# Designing a minibinder against a bacterial DUF192 domain-containing protein

The target was a bacterial DUF192 domain-containing protein, with this sequence: MSGGPGHSKQRIALVGSLLWILACGASDTLLPSTPSKPEGSARIQGQSIALELARTPQEQALGLGQRDGLAWGHGMLFVYEEPQFHRFWMKDMRFDIDILWIREGRIVDISHNVRHRPGSTGDQVSPRELADQVLELPAGYAAAQGLRLGHRVDIAILKND

The starting minibinder had this sequence: PRIPFKDREHEREFNRLARRVLRRYKESGESGEPLYEIFYQEDRPYYLYYDDEEGRLRLELVE

Every structure and every effect on binding described here was predicted by computation, and none was measured.

## The binder's N-terminal loop

The first design combined P4M and F5N, and its predicted binding was weaker. In the parent, binder P4 had rested on target W89 and binder F5 on target R87. Afterwards the binder sat differently: M4 lay against target P57, N5 had no steady partner, and binder P1 lost its contacts with target L62 and G63 and its backbone hydrogen bond to target W89. A new salt bridge from binder E11 to target R87 and extra packing on target F85 apparently did not compensate. The starting design remained the parent.

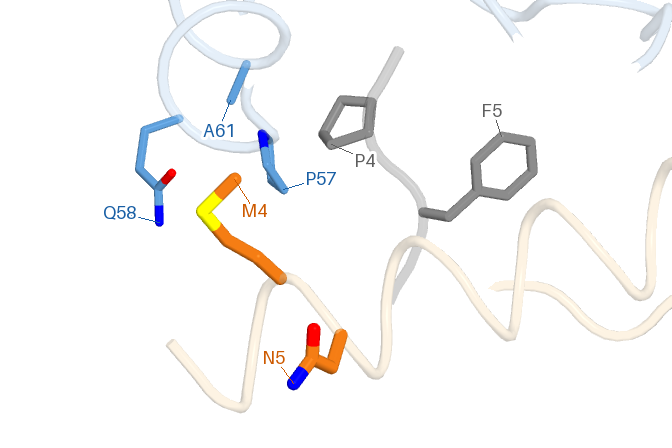
P4M and F5N near target P57, Q58 and A61, with the old binder laid onto the new pose; in the close-ups, old side chains are gray, new ones orange and target residues blue. In every panel, a dashed line is a polar contact in that particular model; the discussion ignores those that don't recur across predictions.

P1V with I3Q was predicted to diminish binding greatly. Binder P1 had nestled among target L62, G63, W89 and M93, while binder I3 had touched target R87, F88, W89 and Q124. The variant could not be placed with confidence, so there were no reliable new contacts to examine. Either the loss of the proline ring or the polar glutamine could have been responsible, and both were dropped.

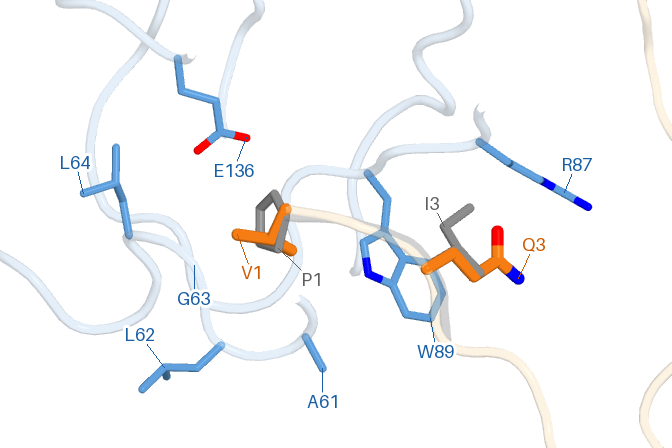
P1V and I3Q, with target residues including L62, G63, R87 and W89.

The calculation also strongly disfavored P1L with F5I, which again gave no trustworthy pose. Both replacements were hydrophobic, so a greasy side chain was apparently not enough at one or both sites. The compact ring of binder P1 may have suited its niche beside target W89, or the flat face of binder F5 may have suited target R87. The parent was retained.

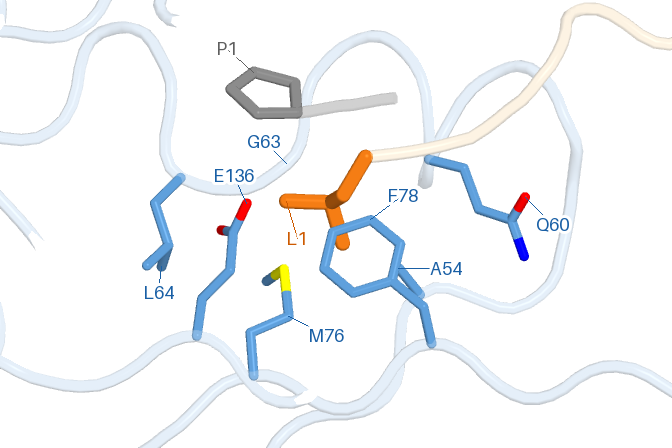
P1L near target Q60, G63, L64 and F78, with the variant laid onto the earlier design's pose.

## Around target R87, F88 and F85

Y40D, in the binder's first strand, was expected to enhance affinity. The tyrosine had made no steady contact with the target, and the aspartate only grazed target R87, while binder L59 gained packing on target F85. A negative charge near the arginine may have helped electrostatically, although no salt bridge appeared. This design became the parent.

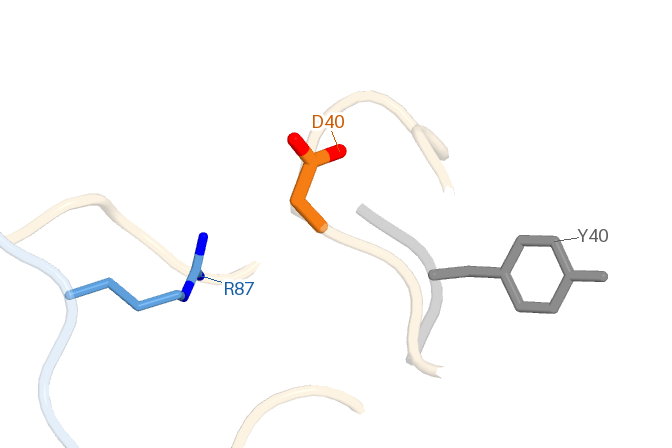
Y40D beside target R87, with the old binder laid onto the new pose.

With R2P, predicted binding was weaker. Binder R2 had lain against target Q60, Y80 and F88, hydrogen bonding to target Q84 and, backbone to backbone, to target Q60. Proline, which has neither a backbone NH nor a polar side chain, made neither bond and packed on target Q60, F78 and F88. Elsewhere, binder F39 met target R87, and binder R56 lost its hydrogen bond to the backbone of target S126. The missing bonds may have been the cost, and the change was not kept from this design.

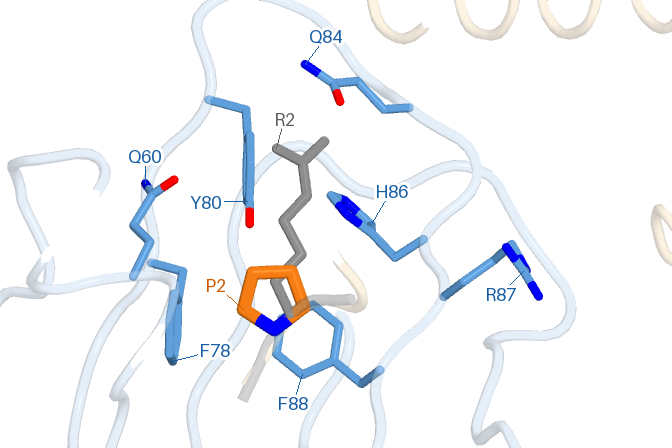
R2P among target Q60, F78, Y80, Q84 and F88.

The next design paired R2P with A18V, and the calculation favored it over the parent. Binder P2 made the same contacts as in the previous design. In the binder's helix, V18 lay on target F85 as the alanine had, while binder N15 lost its contacts with target Q84 and the F85 backbone. Since the two proline designs differed only at position 18, the valine accounted for the improvement in this background, probably because its extra methyl groups fitted more snugly against the aromatic ring. Both changes were carried forward.

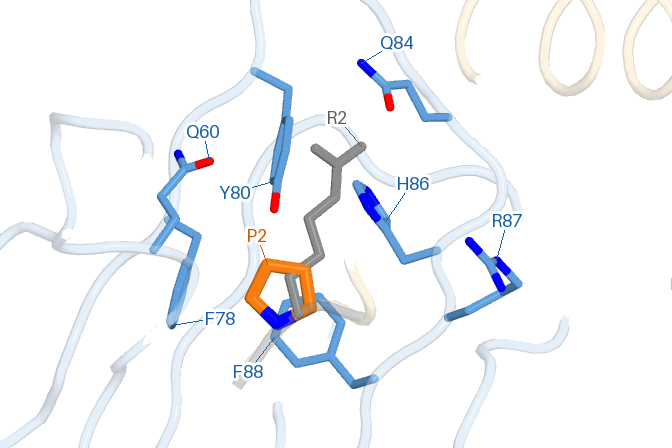
R2P in the design that also carried A18V, with target Q60, F78, Y80 and F88.

R8K left predicted binding essentially unchanged. Neither side chain at this position in the binder's helix had a steady target partner, and the positive charge was preserved. Binder R19 gained a hydrogen bond to the backbone of target P83, to no evident benefit, and the parent kept R8.

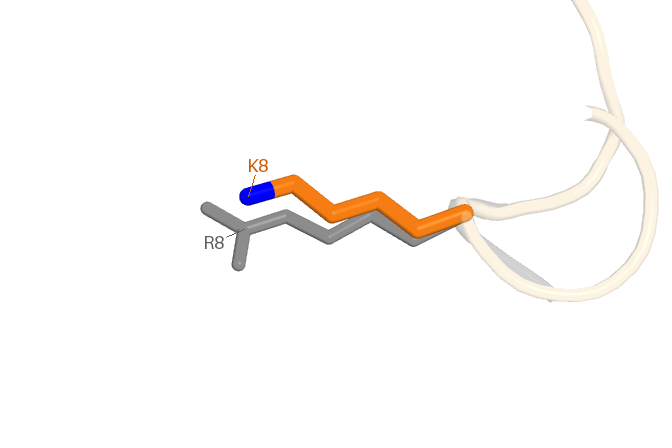
R8K, with no target residue close enough to be drawn.

## The binder's third strand and N-terminus

L57K was expected to reduce affinity sharply. Binder L57 had packed on target F85, whereas K57 left the ring and made a backbone hydrogen bond to target E129. Binder E54 and R56 lost their hydrogen bonds to the target, and binder R58 replaced R56 against target R128, still pairing like charges. The likely explanation was that a charged side chain could not substitute for leucine on the hydrophobic F85 patch, and the neighboring contacts rearranged as a result. The leucine stayed.

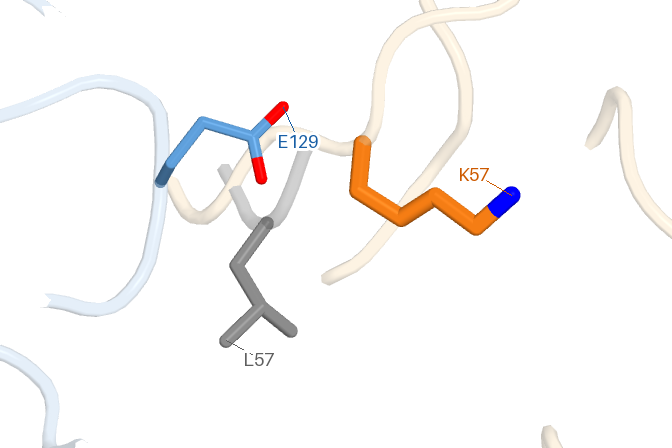
L57K beside target E129, with the old binder laid onto the new pose.

For F5M with R56K, predicted binding was much weaker. Binder M5 did not keep the phenylalanine's contact with target R87, and binder F14 came away from that arginine too. Binder K56 still lay against target R128 but lacked the hydrogen bond that R56 had made to the target S126 backbone. A new salt bridge between binder R19 and target E82 did not rescue the design. Aromatic rings pack well on arginine, so losing both could have mattered, but the effects of the two changes could not be separated. Neither was kept.

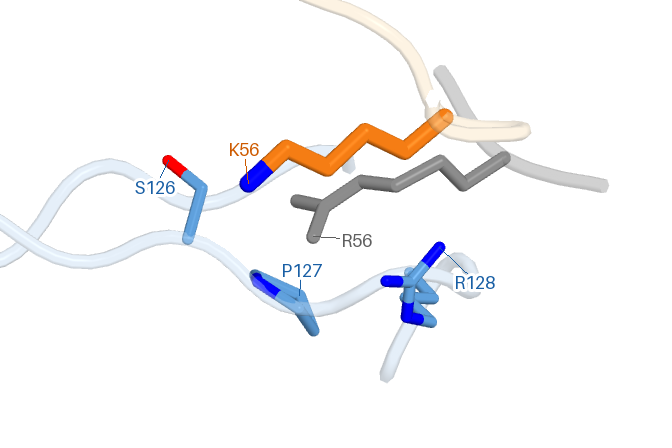
R56K beside target S126, P127 and R128.

P2R together with I3F was predicted to diminish binding. The restored binder R2 recovered its hydrogen bonds to target Q60 and Q84. Binder F3 kept the isoleucine's backbone bond to target R87 and its packing on target R87, W89 and Q124, but no longer touched target F88, and binder F5 slipped off target R87. Because arginine had earlier outperformed proline at position 2, the bulky ring at position 3 was the more likely culprit, though it was not tested alone. The parent was unchanged.

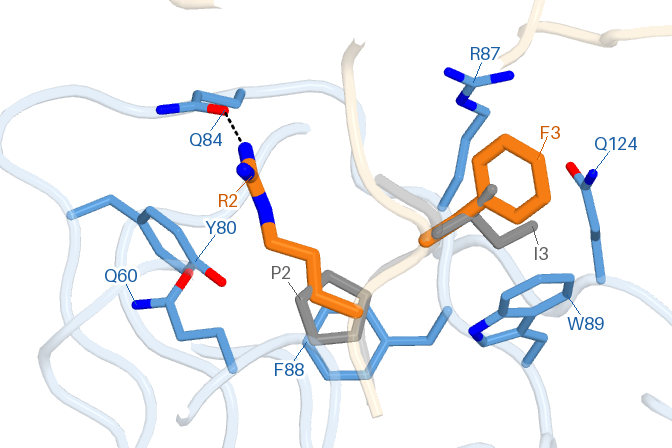
P2R and I3F, with target residues including Q60, Q84, R87, F88 and W89.

Predicted binding was stronger with I3A and E42D. Binder A3 gave up the isoleucine's contacts with target F88 and Q124, yet kept the packing on target R87 and W89 and the backbone bond to R87. Binder position 42 had no steady partner before or after. Binder Q41 gained a hydrogen bond to target R87, and binder L57 paired its backbone with that of target R128, while binder R56 lost its bond to target S126. A smaller residue at position 3 may have let the binder settle better, but the shortened acid could also have contributed. Both changes passed into the new parent.

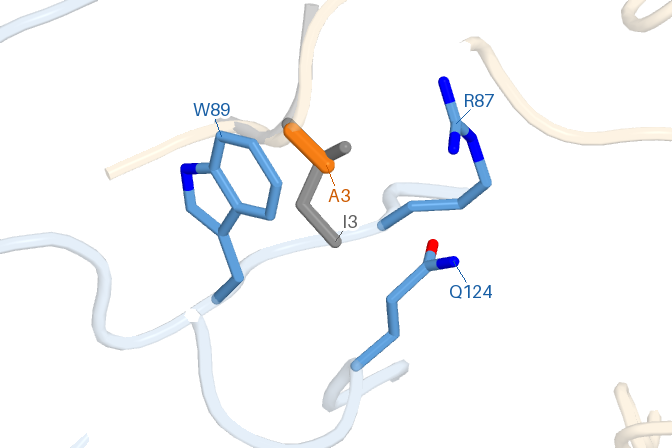
I3A near target R87, W89 and Q124, with the old binder laid onto the new pose.

## The binder's sheet and connecting loops

G32E with E54R was heavily disfavored by the calculation. Binder position 32 made no steady target contact in either form. Binder E54 had formed a backbone hydrogen bond with target R128, which R54 merely brushed. The bonds from binder Q41 to target R87 and from binder Y46 to target Q124 also disappeared, although binder R56 regained target S126. Reversing the charge near an arginine could have been repulsive, and replacing a loop glycine could have strained the binder. Both changes were discarded.

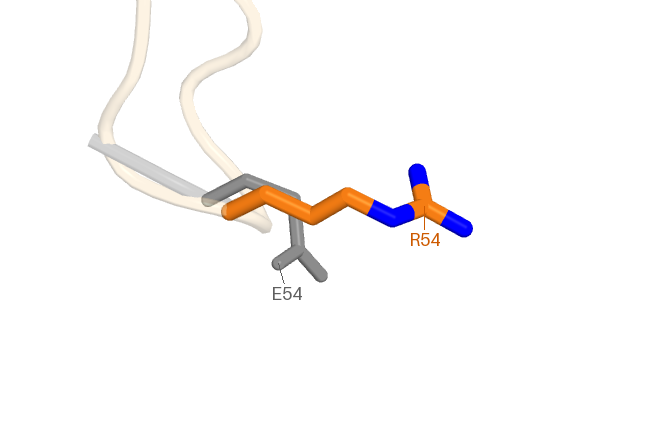
E54R, with no target residue near enough to be shown.

S31G and L35A together made little difference to predicted affinity. These binder positions, in a loop and in the first strand, had no steady contact with the target before or after, which fitted the neutral result. The parent was kept.

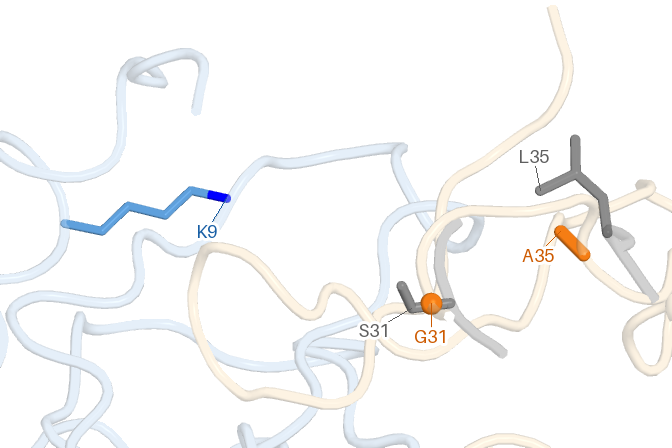
L35A and S31G, with target K9.

R20E with L57I was predicted to boost binding. Binder I57 preserved both the leucine's packing on target F85 and its backbone pairing with target R128, while position 20, in the binder's helix, remained without a steady partner. Binder R56 gained a hydrogen bond to the backbone of target P127, and binder L48 lost contact with target F85. Unlike lysine, isoleucine kept position 57 hydrophobic, and its branched side chain suits a strand. The added negative charge might also have suited this arginine-bearing target surface, so neither change could take sole credit. This design became the parent.

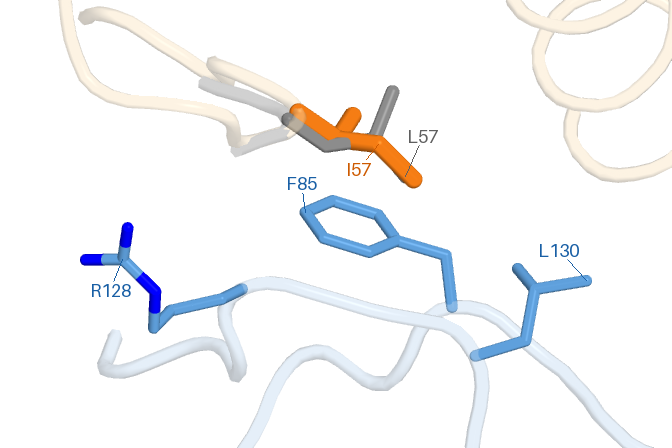
L57I with target F85, R128 and L130.

A3V combined with Q41Y was expected to reduce affinity substantially. Binder V3 kept the alanine's contacts and added target F88, while binder Y41 lay on target W89 in place of the glutamine's hydrogen bond to target R87. Binder P4 and F5 also lost their contacts with target R87, and binder L22 left target L130, although binder N15 and R19 gained contacts with target F85. The two larger side chains may have disturbed the arrangement around target R87, and neither was adopted.

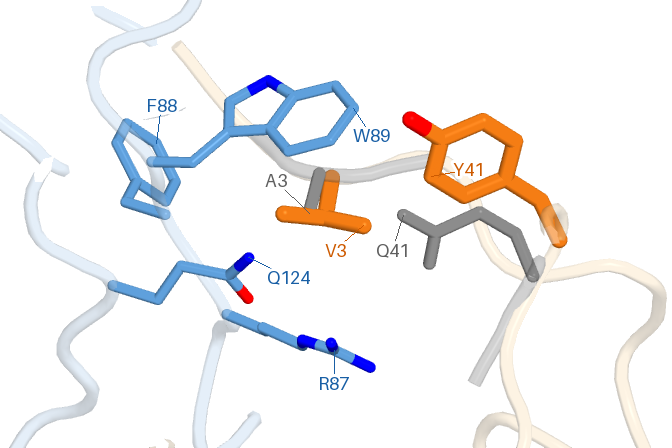
A3V and Q41Y near target R87, F88, W89 and Q124.

With Y46E and G55A, predicted binding was far weaker. Binder Y46, in the second strand, had hydrogen bonded to target Q124, but the glutamate found no steady partner. Binder position 55 only grazed target R128 as either glycine or alanine. Its neighbor R56 lost the bond to target P127, while binder A3 gained a backbone hydrogen bond to target R87. The loss of the tyrosine's reach, or of the glycine's conformational freedom at the start of the third strand, could have explained the result. The parent stood.

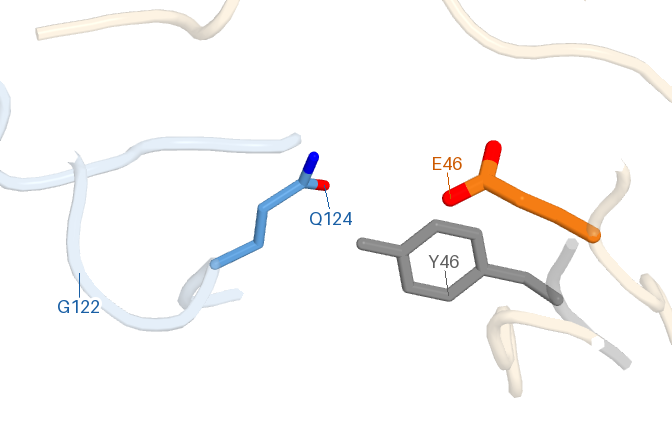
Y46E near target G122 and Q124.

## What this target wants from a binder

The best design carried R2P, I3A, A18V, R20E, Y40D, E42D and L57I. Its modelled interface was confident, and its predicted binding was much stronger than that of the starting design.

Its sequence was: PPAPFKDREHEREFNRLVREVLRRYKESGESGEPLYEIFDQDDRPYYLYYDDEEGRIRLELVE

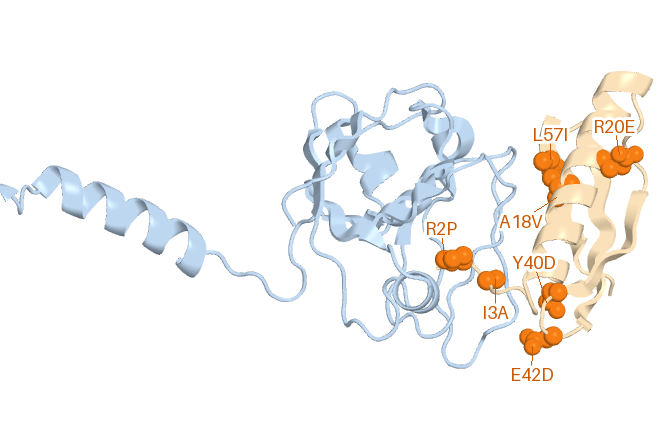
The whole final complex, with the target in pale blue, the binder in pale orange and the side chains that differ from the start as orange spheres.

The predictions favored an N-terminal loop that bonded through its backbone to target R87 and W89. Binder P1 sat among target L62, G63, W89 and M93, P4 lay on target W89, and the aromatic F5 covered target R87. Every design that replaced one of these three fared worse, though always with a second change present. Alanine sufficed at binder position 3, and the proline at position 2 was carried by its pairing with V18, having been disfavored alone.

On target F85, the calculation favored hydrophobic side chains: binder F14, V18, I57 and L59, with binder L22 nearby on target L130. The clearest single lessons were valine over alanine at position 18 and leucine over lysine at position 57.

Around these patches, the favored design kept hydrogen bonds from binder Q41 to target R87, Y46 to target Q124, R56 to target P127, and E54 and I57 to target R128. It also had an aspartate at position 40, close to target R87. The predictions argued against putting lysine on the F85 patch and, less certainly because the changes came in pairs, against bulky rings at binder positions 3 and 41, a positive charge at 54, and the loss of Y46 or R56.